# Design review: a minibinder for a Novosphingobium DUF1905 protein

The target is a DUF1905 domain-containing protein from Novosphingobium.

Target sequence: MTGEVHHFTTPLWRWQNESQGSWHFITVPSPVDEALSAHALMQRLELGRRRGFGAIKVRIQIGESQWDTSAFPLRDTGWAIPVSAKIRKAEALSEGDMVDVTLGF

Starting binder sequence: NLEEVEEEDLEAAEEAMKKVFPDKDVEDDFEEAKKLSLDDRISEFGAAYFIMKQEIDTSDPRVKNFISVLDSLIKKLKKLAAAQ

Predicted starting complex, target first:
């Protein structure tokens, strides 16, 4: 894990879709949410480019699992990060669990 | 070859996405997606699909088309993952 590192605890939540089934996410809470938003703004100003969804690359660790993924900005406030079935199985996570997260960006 | 089939599907999704976000650099999203493992790519496209369904007004035909293309892509990726 390199760069700026943040720690938080947040619930795992589930989204159900008729076509795609169940998907699981965490939401990045304040104050890490604000730090991530500031980082996203700085990248946009420095690069002069805007990605389609505004997603930001992050390094995430939950338990023993560490991987690269993206944080997706939500319309109102916050950032959502997907948590795959592979990770949920490895870390024995279910909807509603409080998850200890280490996030780098 | 599975890699060749996936590349065609990614190109279709990128073209559809560009019609939805013509003033965004959508090619960067797809260039980064090509670097991901199959499982990670499914996870990333699933998150994008969630955003399109929950955070964007879906009445626009271009949005509906992109959602359809993205849905098909995710299903193909899941089939590839299951075949491993």
């Amino acid at each position: 894990m390199t760069g700026e590192v943040h720690h938080f605890t947040t619930p795992l939540w589930r989204w159900q879709n008729e076509s795609q089934g169940s998907w699981h996410f965490i939401t990045v809470p304040s104050p890490v949410d604000e730090a991530l938003s500031a980082h996203a703004l700085m990248q946009r100003l420095e690069l002069g480019r805007r990605r389609g969804f505004g997603a930001i690359k992050v390094r995430i660790q939950i338990g023993e699992s560490q991987w690269d993924t993206s944080a997706f900005p939500l319309r109102d406030t916050g950032w959502a990060i997907p948590v795959s079935a592979k990770i949920r199985k490895a870390e024995a996570l279910s909807e509603g669990d409080m998850v200890d997260v280490t996030l780098g960006f | 070859n599975l890699e060749e089939v996936e590349e065609e599907d990614l190109e279709a999704a990128e073209e559809a996405m560009k019609k939805v976000f013509p003033d965004k650099d959508v090619e960067d999203d797809f260039e980064e997606a090509k670097k991901l493992s199959l499982d990670d790519r499914i996870s990333e496209f699933g998150a994008a699909y969630f955003i399109m369904k929950q955070e964007i007004d879906t009445s626009d035909p271009r949005v509906k088309n992109f959602i359809s293309v993205l849905d098909s892509l995710i299903k193909k990726l899941k089939k590839l993952a299951a075949a491993q």

Every structure and outcome here comes from prediction, with nothing measured in an assay.

## 1. I74M

The binder replacement I74M sends computed binding sharply down, so the starting design remains the current lead. I74, in helix 4, rests against target Q20 and W23. Methionine is also hydrophobic, but longer and more flexible, and may fit that surface less well. The variant cannot be placed reliably on the target, so its contacts are unknown.

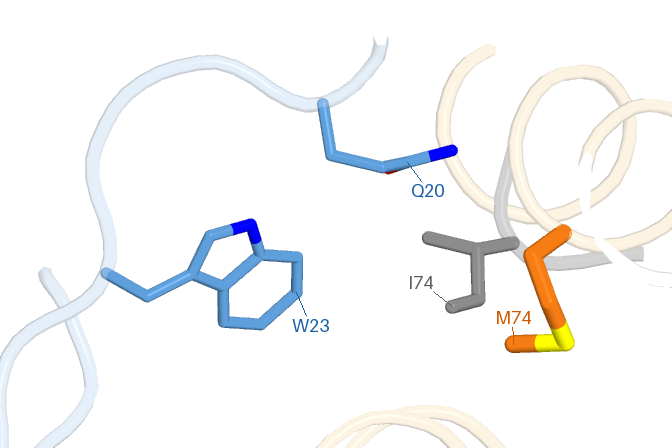
I74M laid onto the starting pose, with the old side chain gray, the new one orange, and target Q20 and W23 blue. Here and below, any dashes link polar atoms that lie close in one sampled model; the text counts only contacts that most of the models share.

## 2. D39Q, I42M and I74L

With D39Q, I42M and I74L, the modelled interface deteriorates severely. In the current lead, D39 in helix 3 grazes target K86, while binder I42 and I74 both meet target W23. The variant has no dependable binding geometry. Reshaping two neighbors of one tryptophan is a plausible cause, though the three effects cannot be separated.

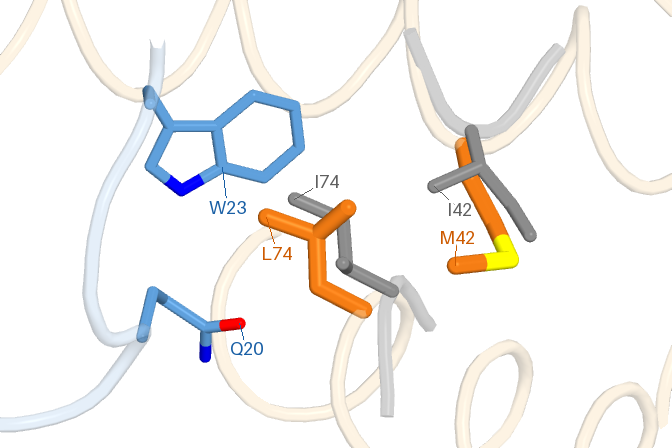
I74L and I42M beside target Q20 and W23.

## 3. D29G and E44H

Pairing D29G with E44H lowers computed binding. D29, in helix 2, forms a salt bridge with target R51 and a hydrogen bond to the target G52 backbone; glycine holds neither and may also loosen the helix. In helix 3, E44 hydrogen-bonds to target T69 and S70, whereas histidine leans on target F72. Binder K24, D25 and I51 also lose contacts, and either replacement could be responsible.

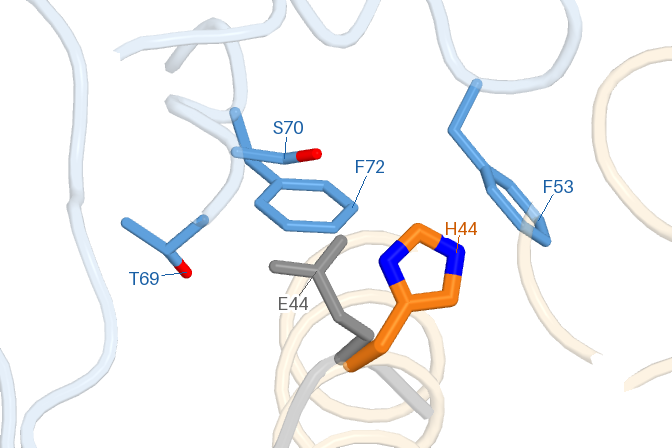
E44H with target F53, T69, S70 and F72.

## 4. M17F, D25Y and Y49T

This variant combines M17F, D25Y and Y49T, and computed binding falls steeply. In the current lead, M17 in helix 1 touches target G52 and F53, loop residue D25 pairs with target R49, and Y49 in helix 3 covers target W15, N17 and Q20. Added bulk, a lost charge or the missing ring at position 49 could each matter, but the variant's placement is too uncertain to tell.

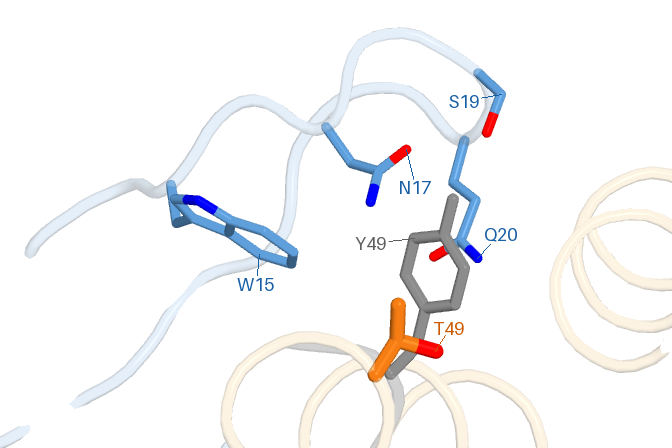
Y49T near target W15, N17, S19 and Q20.

## 5. D29Q and I56V

With D29Q and I56V, computed binding goes up, and both are carried into the current lead. Binder Q29 gives up the salt bridge to target R51 but lies against that residue and keeps the hydrogen bond to the target G52 backbone. A negative charge therefore seems dispensable here.

In the loop after helix 3, V56 brushes target R75, where isoleucine has no steady contact. Nearby, binder E55 gains contact with target L74, and binder Q54 loses its hydrogen bond to target W15. Neither replacement can take the credit alone.

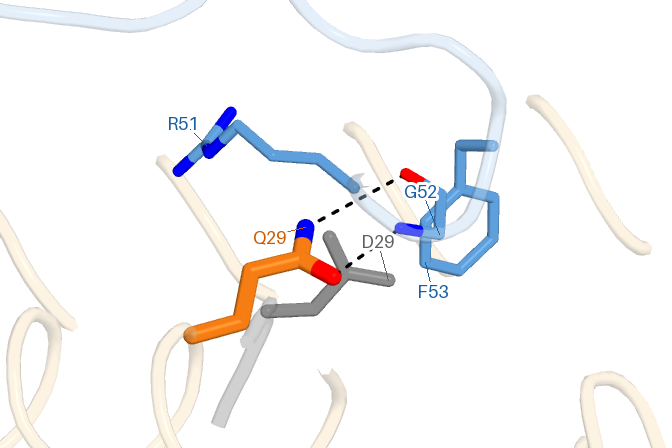
D29Q alongside target R51, G52 and F53.

## 6. K24D, Y49F and Q54T

K24D, Y49F and Q54T together improve the modelled interface, and this variant becomes the current lead. Binder loop position 24 lies along the target's arginine-rich R49–G52 stretch. Aspartate keeps the lysine's packing and adds a salt bridge to target R50, plus backbone-involving hydrogen bonds with target R49 and F53. Binder D25 also gains a salt bridge to target R49.

In helix 3, F49 still covers target W15, N17 and Q20 without the hydrogen bond to N17, and T54 still meets target W15. Better charge matching is an attractive explanation, although K24D is not tested alone.

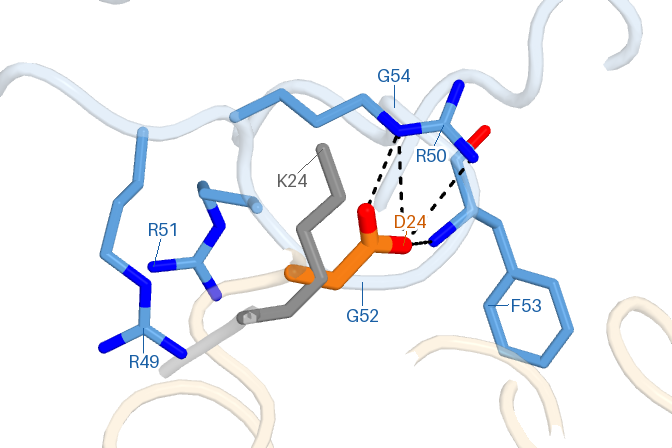
K24D beside the target loop from R49 to G54.

## 7. P22Y, E32Y and A47F

The combination of P22Y, E32Y and A47F brings a large drop in computed binding. Binder loop position 22 has no steady target contact before or after. In helix 2, Y32 reduces a salt bridge with target K57 to a glancing touch. In helix 3, F47 keeps alanine's contacts with target F25, F72 and P82 and also reaches A80. Binder D24 and Q29 lose contacts with the target's arginine-rich loop, so the added bulk may shift the binder, though no single cause is isolated.

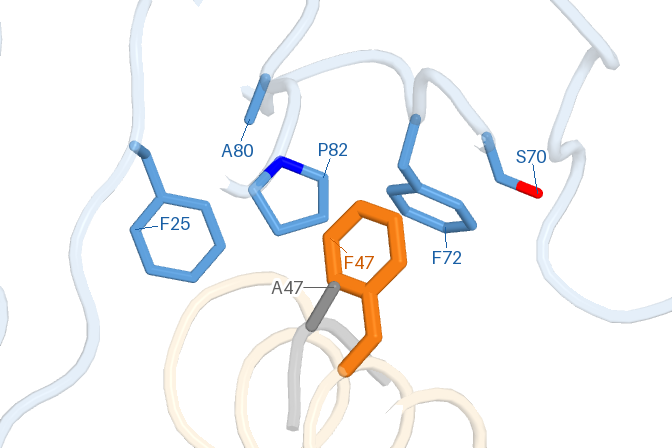
A47F among target F25, S70, F72, A80 and P82.

## 8. T54K

T54K alone makes the modelled interface deteriorate badly. T54 sits at the end of helix 3 against target W15, and the lysine variant finds no reliable arrangement on the target. Glutamine also makes this contact in earlier designs, so length alone is an unlikely explanation. The positive charge may be unwelcome with target R75 nearby.

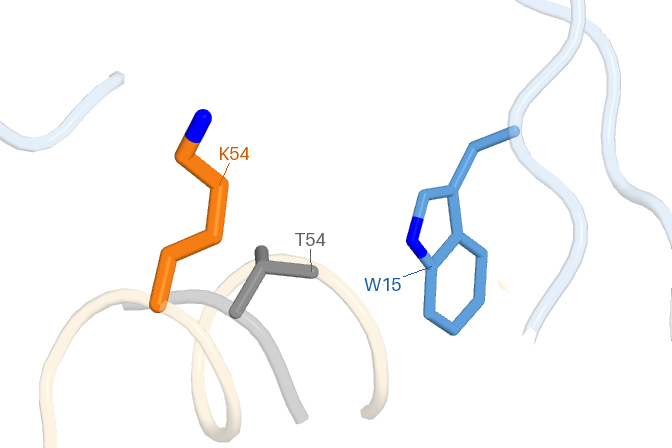
T54K next to target W15.

## 9. R41K and T54K

When R41K accompanies T54K, computed binding again ends up far below the current lead. R41, in helix 3, has no lasting target contact, and the variant's pose is too uncertain to show what becomes of the contact with target W15. Since T54K causes a large loss by itself, little can be concluded about R41K except that it offers no rescue.

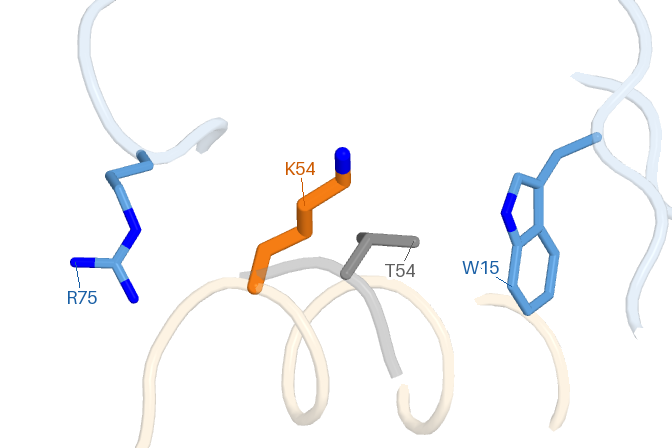
T54K with target W15 and R75.

## 10. F21V, E44Q and D71G

F21V, E44Q and D71G drive computed binding far down. In the current lead, loop residue F21 touches target F53, E44 hydrogen-bonds to target T69 and S70, and D71 in helix 4 does so to target S19 and Q20. The variant removes a ring and two charges and puts glycine in a helix. With no trustworthy pose, the loss cannot be divided among these changes.

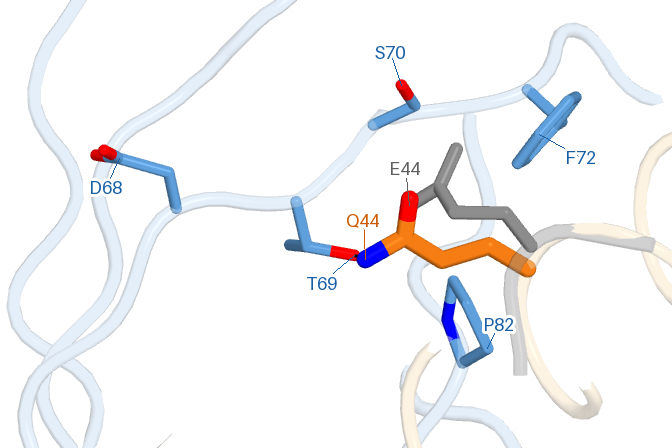
E44Q near target D68, T69, S70, F72 and P82.

## 11. D25W

With D25W, the modelled interface deteriorates markedly. Binder D25 makes a salt bridge with target R49 and a backbone-to-backbone hydrogen bond with target R50. Tryptophan loses both and lies against target R51 and G52 instead, while binder D24 loses its own salt bridge to target R50. A new contact between binder S43 and target S84 does not compensate. This position appears to need a small acidic residue more than extra hydrophobic surface.

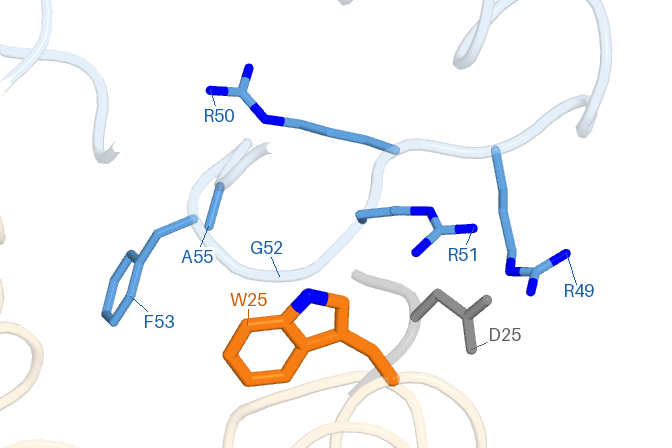
D25W beside target R49 through F53 and A55.

## 12. D24W and I42Y

Introducing D24W and I42Y lowers computed binding greatly. Binder W24 contacts target R50, G52 and F53 but lacks aspartate's salt bridge and hydrogen bonds. Binder Y42 stays against target W23 and adds a hydrogen bond from its own backbone. Some packing appears elsewhere, yet binder F21 leaves target F53, and binder D71 and K75 release target S19. The lost polar contacts may outweigh the new packing, though either replacement could contribute.

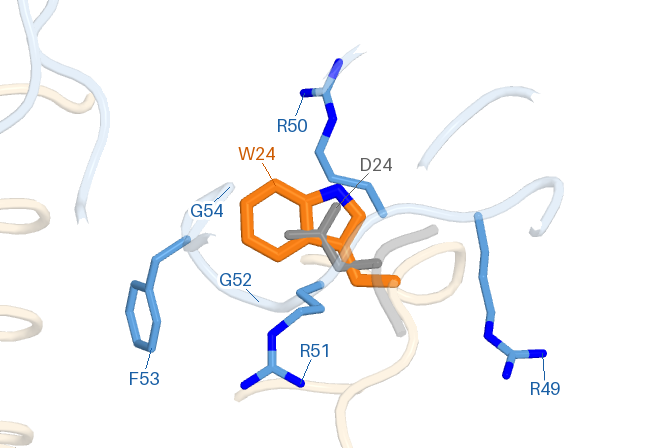
D24W along target residues R49 to G54.

## 13. D24Y, M52Y and I74Q

The variant carrying D24Y, M52Y and I74Q has a far poorer modelled interface. It removes the acid paired with target R50, enlarges a helix 3 residue that meets target F53, and puts a polar group where binder I74 meets target Q20 and W23. Any of these could be costly, and the predicted placement is too doubtful to reveal new contacts.

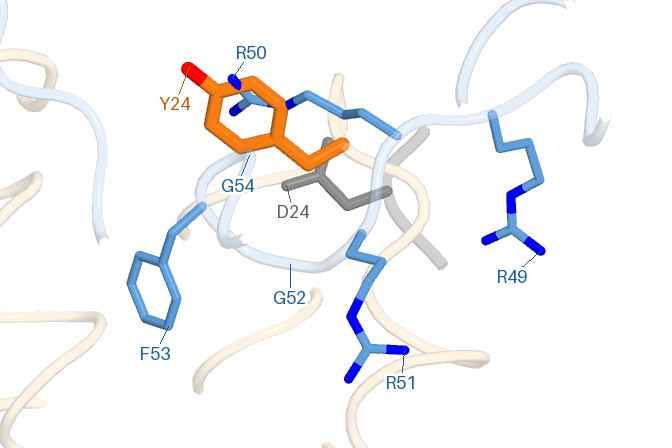
D24Y laid onto the current lead's pose, with target R49 through G54.

## 14. E55S

E55S takes computed binding a long way down. In the loop after helix 3, E55 lies against target L74 and R75 and makes hydrogen bonds with R75 that involve each residue's backbone. Serine only skims that arginine. In helix 4, binder D71, K75 and K78 also lose hydrogen bonds to target S19 or Q20, suggesting that glutamate's reach, and perhaps its charge, helps orient the whole binder.

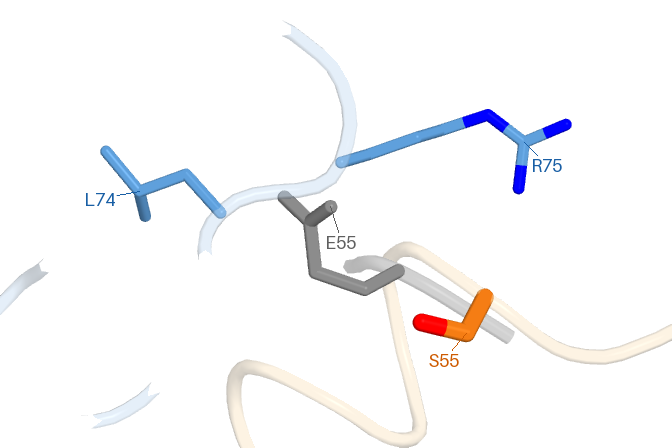
E55S next to target L74 and R75.

## 15. D24K, F49R and E55D

With D24K, F49R and E55D, the modelled interface deteriorates sharply. Binder K24 puts a positive charge close to target R50 in place of a salt bridge. Binder R49 touches target W15 but no longer N17 or Q20. Binder D55 keeps the negative charge and some contact with target R75, but loses the hydrogen bonds and target L74. Repulsion, reduced coverage and shorter reach are all plausible contributors.

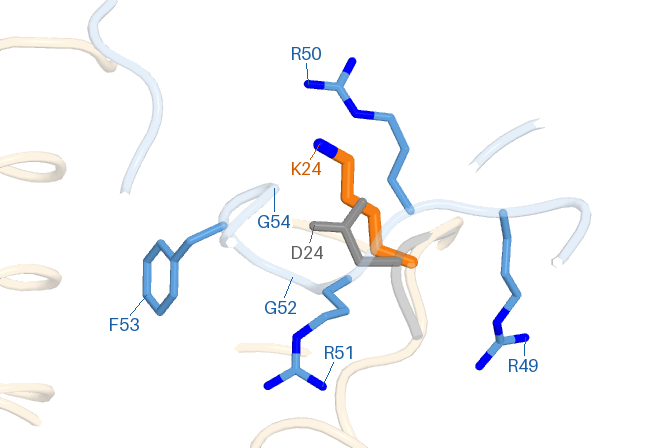
D24K with the target segment from R49 to G54.

## 16. A48S

A48S produces a steep fall in computed binding. Both alanine and serine at this helix 3 position touch target F53, and the only contact lost is between binder D24 and target R51. The contacts do not explain so large an effect. One possibility is that a hydroxyl is costly to bury against the target's phenyl ring.

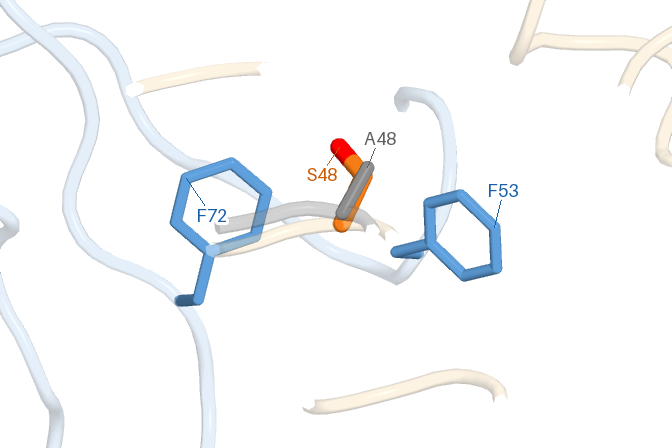
A48S beside target F53 and F72.

## 17. E44Y

With E44Y, computed binding goes up, and the replacement joins the current lead. Glutamate's hydrogen bonds to target T69 and S70 give way to tyrosine packing against target S70 and F72. Because this is a single replacement, the gain belongs to position 44, probably through a better fit beside the target's aromatic ring. Histidine also reaches target F72 in variant 3, but it is smaller, more polar and accompanied by D29G, so that contact alone guarantees no gain.

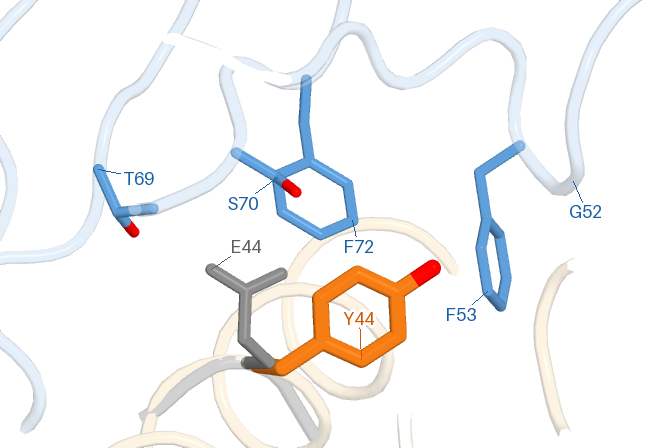
E44Y with target G52, F53, T69, S70 and F72.

## 18. E32I

E32I makes the modelled interface deteriorate and is not kept. In the current lead, E32 in helix 2 forms a salt bridge with target R51, rather than with K57 as in earlier designs. Isoleucine rests against target K57 but cannot pair with either charge. An acid seems better suited to this basic patch.

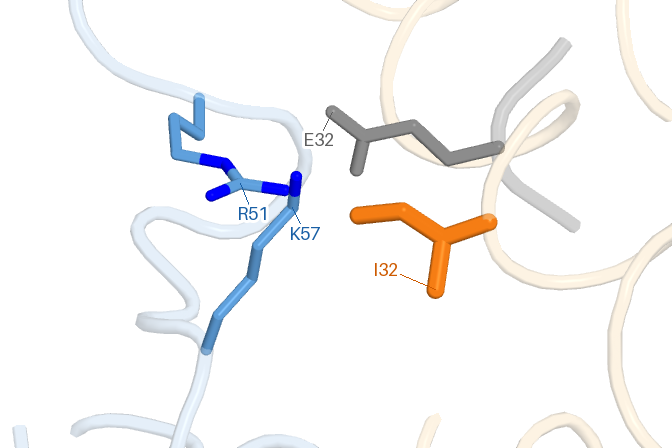
E32I near target R51 and K57.

## The best design and what this target wants

The best design is variant 17, which carries K24D, D29Q, E44Y, Y49F, Q54T and I56V. Its computed binding is far above that of the starting design, and its interface is predicted with confidence.

Final binder sequence: NLEEVEEEDLEAAEEAMKKVFPDDDVEDQFEEAKKLSLDDRISYFGAAFFIMKTEVDTSDPRVKNFISVLDSLIKKLKKLAAAQ

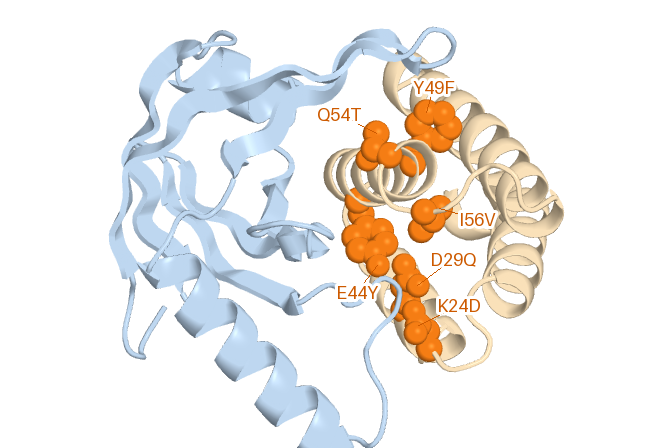
The whole final complex, with the target pale blue, the binder pale orange, and side chains that differ from the start as orange spheres.

The predictions favor acidic side chains facing the target's R49–R51 loop. Binder D24 pairs with target R50, D25 with target R49, and D28 and E32 with target R51, while neutral glutamine serves at binder position 29. Single replacements support the acids at 25 and 32; the evidence at 24 is consistent but always comes from combined changes.

Along helix 3, the predictions favor closely fitted, largely nonpolar side chains against the target's aromatic residues. Binder Y44 meets target F72, F49 and F50 cover target W15, and small alanines occupy positions 47 and 48. Binder M17, F21, A48, M52 and F66 surround target F53, while I42 and I74 flank target W23. At the edges, the models favor a full-length glutamate at 55 against target L74 and R75, and retain hydrogen bonds from binder D71, K75 and K78 to target S19 or Q20. Several of these positions, including F50 and F66, are never varied, so their roles rest on modelled contacts alone.

The clearest replacements to avoid, each lowering computed binding by itself, are D25W, E32I, A48S, T54K, E55S and I74M. Bulky or positive residues at binder position 24 and a large ring at 47 are also suspect, though they are tried only alongside other changes.